A binder for this site has to satisfy two kinds of chemistry side by side: a strand whose backbone offers hydrogen bonds, and a helical surface where nonpolar side chains lie among charged ones. The target is a heme-binding protein from Hyphomicrobium, or possibly one domain of it.

Target sequence: MSNLVKLATEKAARSEREAELLREDLLQKCTDALAVLGDNLAGYALVVWGKDGEMRTAYNAAQGPIGPALVPTLAADALNRHVAVMLAKKEDADAPG

Starting minibinder, 77 residues: SKAAIVAELKRQIAIFAARAHLKPAGDEIKIKADPDSDEVTVERDFVVKADPSIRFRVRASYNEATGELRLDIKNLN

Here is the predicted structure of the unmutated complex.
């Protein structure tokens, strides 16, 4: 196995571990919040995104403090950051070699 | 009504697109408002104003049974 293939495999393994830790952290945060609120739960807002800028948002609140506009605003701010990264990568790829 | 829900989903997409500096990729808006379904969906494609080669699909949906509002973004590149 070449050193380049070995490095690529190690990067993929590291990225998978980071994603797994992030998933576990999110689940723990949700579990903790639900345990605190119990029957007093009245709503939720969720904004999650992937490394490629794909996003999933969800909002369900009859009387929550977060209005519907806050969820699309948070998603847009996250996308803007991802687009900035994409543009920087495109600029590097087009650089004279 | 489903018509009112469609109007609201369009507004949610517009809020997102304006803040994300997107413009419509075309005139097509896909609407699913089947009377037999609890879910109403509006979908539209956008491009980044600064670089129209970067393309996203934005889907907003509302579930009448649960009250859940969703806004999902798919990278089309």
């Amino acid at each position: 196995m070449s050193n380049l293939v070995k490095l690529a495999t190690e990067k993929a393994a590291r990225s998978e571990r980071e994603a797994e830790l992030l998933r576990e952290d999110l689940l723990q945060k949700c579990t903790d919040a639900l345990a605190v609120l119990g029957d007093n739960l009245a709503g939720y807002a969720l904004v999650v995104w992937g490394k490629d800028g794909e996003m999933r948002t969800a909002y369900n609140a009859a009387q929550g403090p977060i209005g519907p506009a806050l969820v699309p605003t948070l998603a847009a701010d996250a996308l803007n950051r991802h687009v900035a990264v994409m543009l920087a990568k495109k600029e590097d790829a087009d650089a004279p070699g | 009504s489903k018509a009112a829900i469609v109007a609201e989903l369009k507004r949610q997409i517009a809020i997102f697109a304006a803040r994300a500096h997107l413009k419509p990729a075309g005139d097509e808006i896909k609407i699913k408002a089947d009377p037999d379904s609890d879910e109403v969906t509006v979908e539209r494609d956008f491009v980044v104003k600064a670089d129209p080669s970067i393309r996203f699909r934005v889907r907003a949906s509302y579930n009448e049974a649960t009250g859940e509002l969703r806004l999902d973004i798919k990278n089309l590149n």

Every structure here is computed, and every verdict on binding comes from a predicted score for the interface, not from a measurement.

In the starting model, the binder's fifth strand pairs with target M55, T57 and Y59, while its first helix rests against the target helix around P72 and A76. Each step modifies the incumbent, the best design so far. Residues belong to the binder unless marked as the target's.

## Step 1: E68K+N75R

E68 hydrogen-bonds to target Y44 and touches target A58, while N75 bonds to the backbone of target D52. The predicted effect is negative, and no reliable pose emerges. Long cationic side chains may disrupt the polar contacts at the strand's ends, though neither replacement is tested alone.

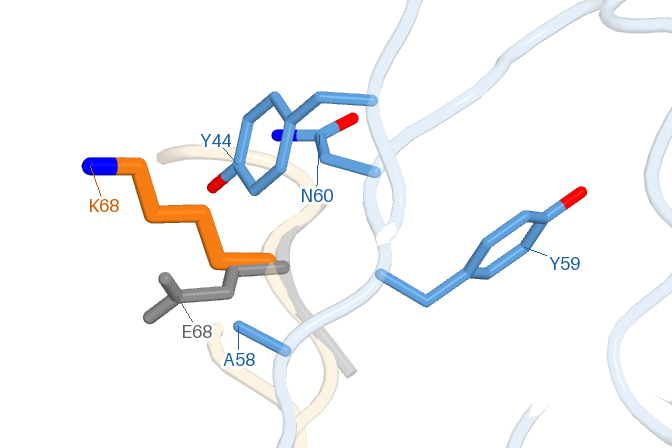
E68K, overlaid on the earlier pose, with the old side chain gray, the new one orange, and target Y44, A58, Y59 and N60 blue. These views use one predicted model apiece and draw its polar contacts as dashes; the discussion ignores those that don't recur across predictions.

## Step 2: A20S+F56S

A20 rests on target A76, and F56 covers target L79 and V83. This pair is predicted to be harmful, leaving the binder's placement uncertain. Small polar serines probably cover this nonpolar surface poorly.

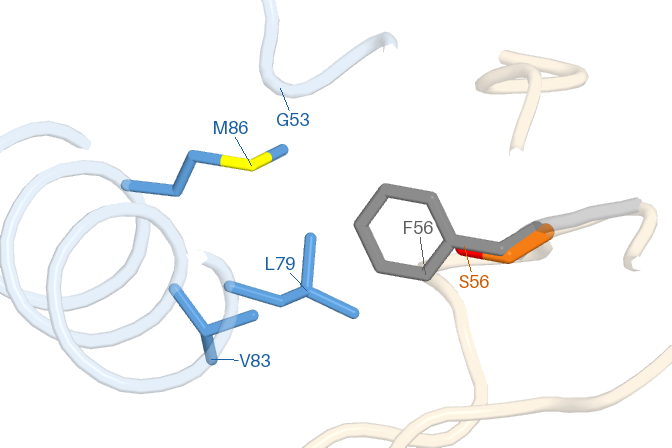
F56S, overlaid on the earlier pose, near target L79, V83 and M86.

## Step 3: E43Q+K74Y

E43, in the third strand, has no lasting target contact, and K74, in the fifth, grazes target E54. The variant is superior by the score and becomes the incumbent.

Q43 stays uninvolved, but Y74 lies against target R56. Nearby, I73 and N75 gain backbone hydrogen bonds to target R56 and E54, while S53 and I54 lose contact with target K90 and L87, respectively. An aromatic ring plausibly suits arginine better than another positive charge does, although E43Q may contribute.

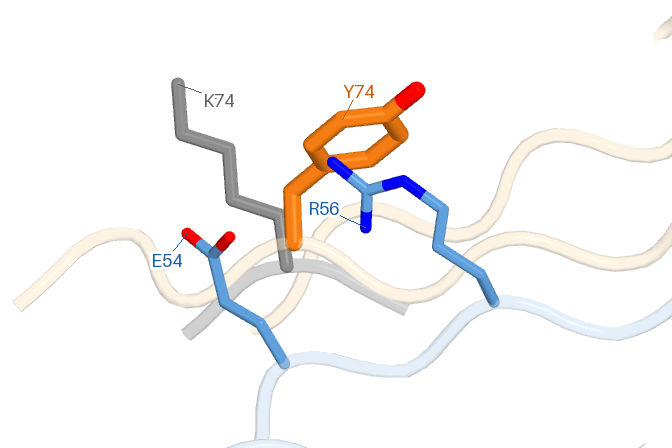
K74Y beside target E54 and R56.

## Step 4: H21T+I54M+F56W

Loop residue H21 brushes target N80. In the fourth strand, I54 meets target M86, and F56 meets target L79 and V83. Together the replacements are predicted to be beneficial, and all are kept.

T21 remains peripheral, M54 spans target M86 and L87, and W56 contacts target G53, L79 and H82. Broader coverage of the helix may explain the gain, despite the loss of I73's bond to target R56.

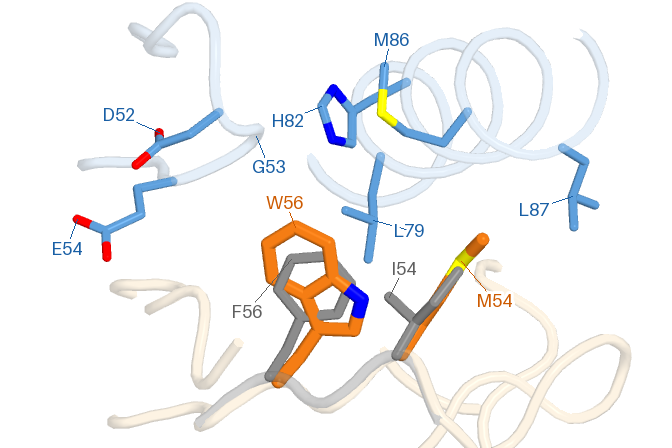
F56W and I54M among target G53, L79, H82, M86 and L87.

## Step 5: Q12W+F16W+I73F+Y74R

On the helix, Q12 touches target P72, and F16 sits among target P72, A75, A76 and L79. I73 pairs with target M55, and Y74 leans on target R56. The predicted effect is strongly negative, with no dependable pose. Crowding by the tryptophans or repulsion between arginines could be responsible, but the causes cannot be separated.

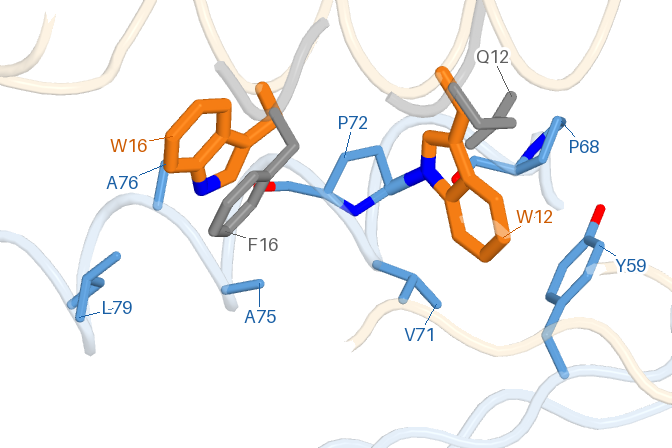
F16W and Q12W near target P68, P72, A75, A76 and L79.

## Step 6: D51G+E68N

Loop residue D51 forms a salt bridge with target K90, and E68 bonds to target Y44. The change is predicted to be neutral, so the incumbent stands. G51 loses the bridge and N68 only skims the target. Both original contacts seem dispensable, unless gains elsewhere, such as T21's backbone bond to target N80, compensate.

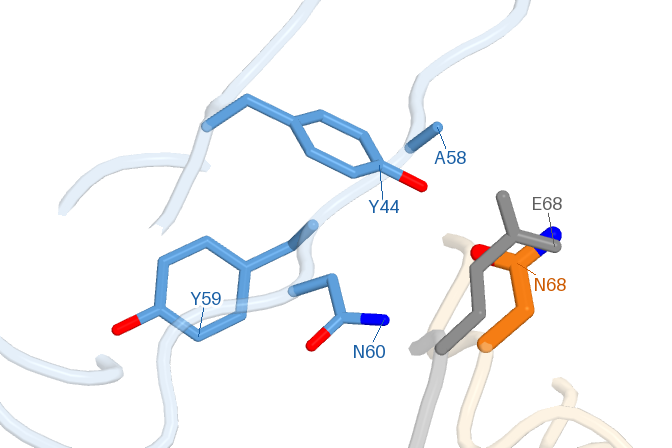
E68N beside target Y44, A58 and Y59.

## Step 7: R19E+L71M

R19, at the helix end, touches target T73 and A76 and forms a salt bridge with target D77. L71 pairs with target T57 and touches target P72. These replacements are expected neither to help nor to hurt, and are not kept.

E19 loses the bridge but hydrogen-bonds to target T73 and retains a backbone bond to target N80. M71 preserves leucine's contacts, probably because it is similarly sized and nonpolar.

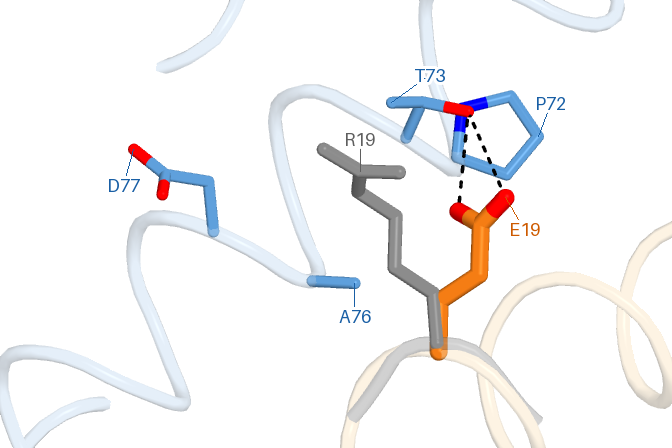
R19E near target T73, A76 and D77.

## Step 8: R19P

R19, with its bridge to target D77, now changes alone. Proline is predicted to be harmless, and the incumbent stays. P19 rests on target N80, while T21 gains contacts with target N80 and V83. A small rearrangement apparently makes up for the missing arginine.

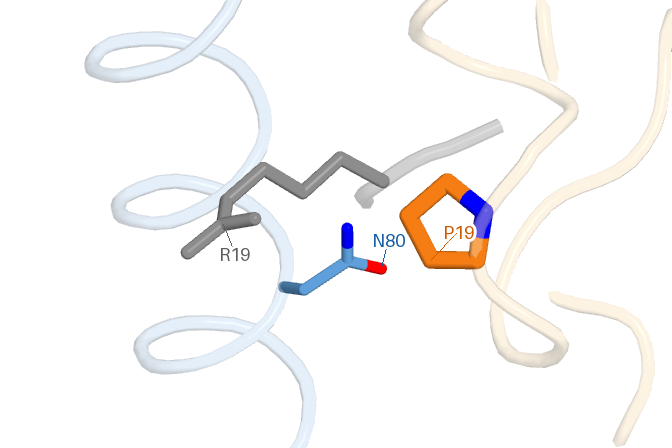
R19P beside target N80, with the old binder overlaid on the new pose.

## Step 9: E8A+F16R+L22F+E68M

E8 grazes target P68, F16 fills the patch around target A75 and A76, L22 touches target L79, and E68 bonds to target Y44. By the score, the variant is far inferior.

Neither A8 nor R16 holds a target contact. F22 reaches target L79 and V83, and M68 keeps only target A58. Putting a charge in place of the ring on a nonpolar patch is the likeliest cause, though it is not isolated.

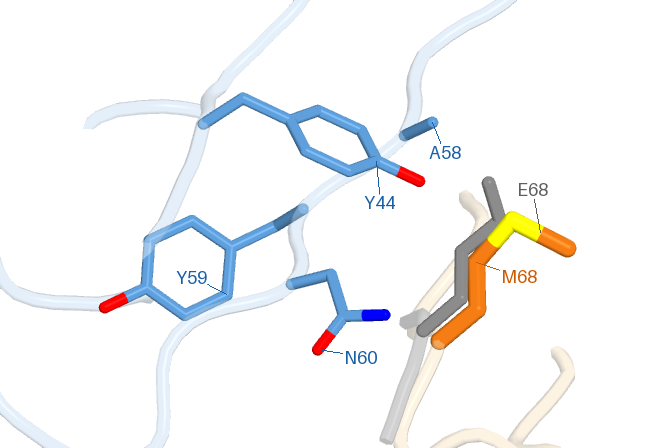
E68M near target Y44 and A58.

## Step 10: F16Y+A20M+E68Y+L71F

F16 and A20 share target A76, E68 meets target Y44 and A58, and L71 lies on target P72. The combination is expected to hurt badly, and the binder finds no convincing placement. Every side chain grows, so a snug interface may be overfilled.

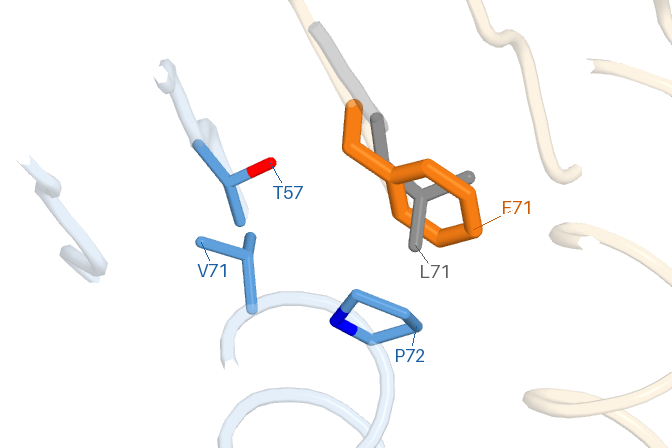
L71F, overlaid on the earlier pose, near target T57, V71 and P72.

## Step 11: D51E+L71A

D51 pairs with the charge of target K90, and L71's side chain reaches target P72. The result is predicted to be deleterious. E51 keeps the salt bridge and adds target L87, whereas A71 keeps its backbone bonds but loses target P72. That lost packing probably accounts for the decline.

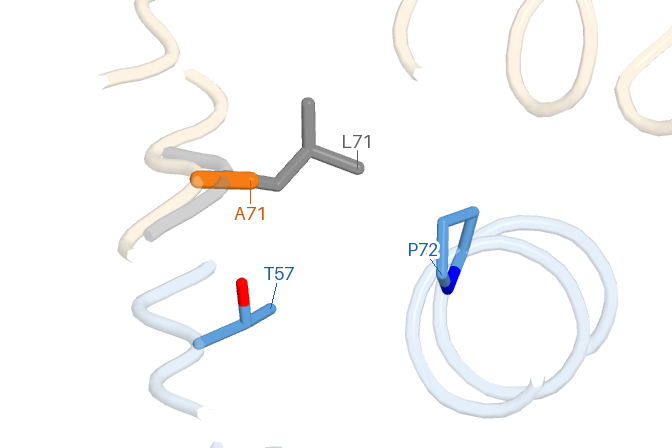
L71A with target T57 and P72.

## Step 12: R19N+V48I

R19 engages target T73, A76 and D77, and V48, in the third strand, touches target V83. The predicted effect is negligible, and neither replacement is carried forward. I48 holds the same contact, while N19 keeps only the backbone bond to target N80, again suggesting that the side chain at 19 matters little.

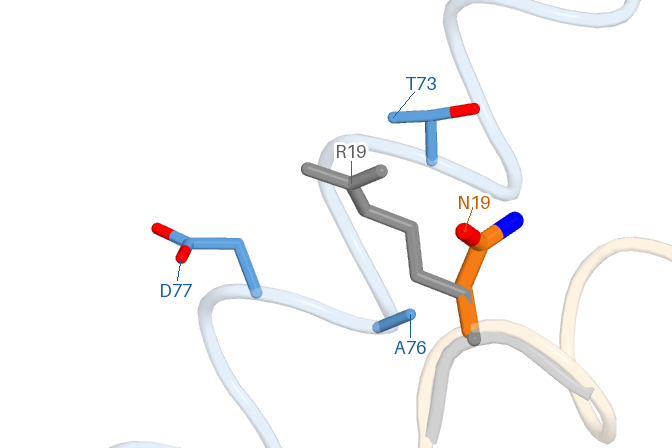
R19N near target T73, A76 and D77.

## Step 13: T41V

T41 lies in the third strand without a persistent target contact. Valine is predicted to be helpful and joins the incumbent. It makes no steady contact either, although residues 19 to 21 rearrange around target N80. The contacts offer no direct explanation; valine may stabilize the binder's sheet.

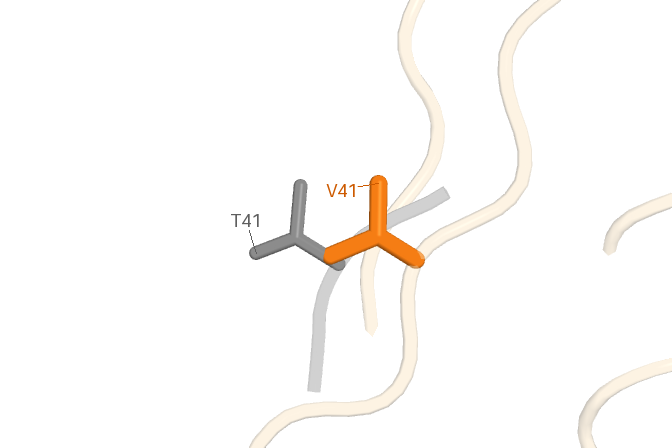
T41V, with no target residue close enough to draw.

## Step 14: I73W

In the incumbent, I73 makes backbone bonds with target M55 and R56 and nestles among target M55, A75 and L79. Tryptophan is predicted to be very harmful, and no trustworthy pose remains. Its double ring is probably too large for this space between strand and helix.

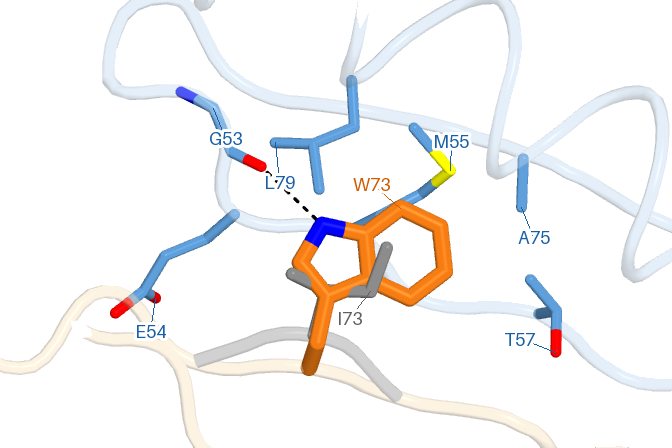
I73W among target M55, T57, A75 and L79.

## Step 15: G67H+Y74K

G67 lightly touches target Y59 and N60, and Y74 rests on target R56. This variant is inferior by the score. H67 stays marginal, while K74 gives up the contact with target R56 and I73 loses its bond to that residue. Read with step 3, this points to the tyrosine as useful.

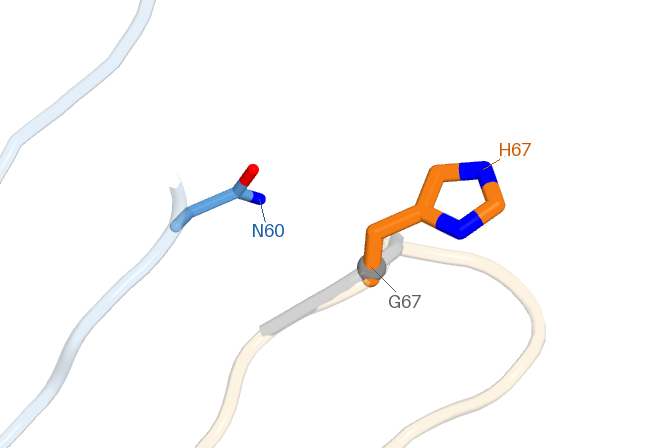
G67H beside target N60.

## Step 16: G26N+Y62K+G67H+I73F

G26 and Y62 have no stable target contacts, G67 sits at the rim, and I73 contacts target M55, A75 and L79. The predicted effect is positive, giving a new incumbent.

N26 and K62 remain off the interface, and H67 barely reaches it. F73 keeps the backbone bonds and lies against target M55 and A75, while Q12 and I15 gain target P68 and A69, respectively. A single ring seems to fit where tryptophan does not, but no replacement can be credited alone.

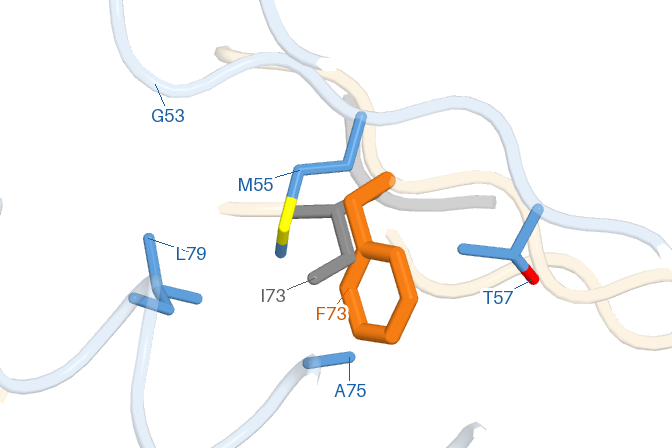
I73F among target M55, T57, A75 and L79.

## The resulting design

The step 16 variant is the overall best, far superior to the start by the score and with a confidently predicted interface. It carries H21T+G26N+T41V+E43Q+I54M+F56W+Y62K+G67H+I73F+K74Y.

Final sequence: SKAAIVAELKRQIAIFAARATLKPANDEIKIKADPDSDEVVVQRDFVVKADPSMRWRVRASKNEATHELRLDFYNLN

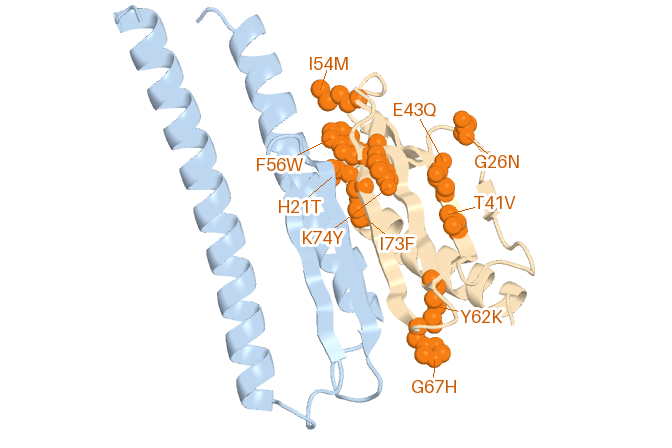
The final complex, with the target pale blue, the binder pale orange and side chains that differ from the start as orange spheres.

## What this target wants

The predictions favor a strand that pairs through binder positions 69, 71 and 73 with target Y59, T57 and M55. Position 71 suits leucine or methionine, position 73 isoleucine or phenylalanine, and position 74 a tyrosine against target R56. Along the target helix they favor nonpolar cover: F16 over target A75, A76 and L79, with W56 and M54 extending to target H82, M86 and L87.

The salt bridges from positions 19 and 51 appear optional. The clearest thing to avoid is tryptophan at 73. Combined replacements also argue against charge or extra bulk at 16, small side chains at 56 or 71, and positive charge at 74.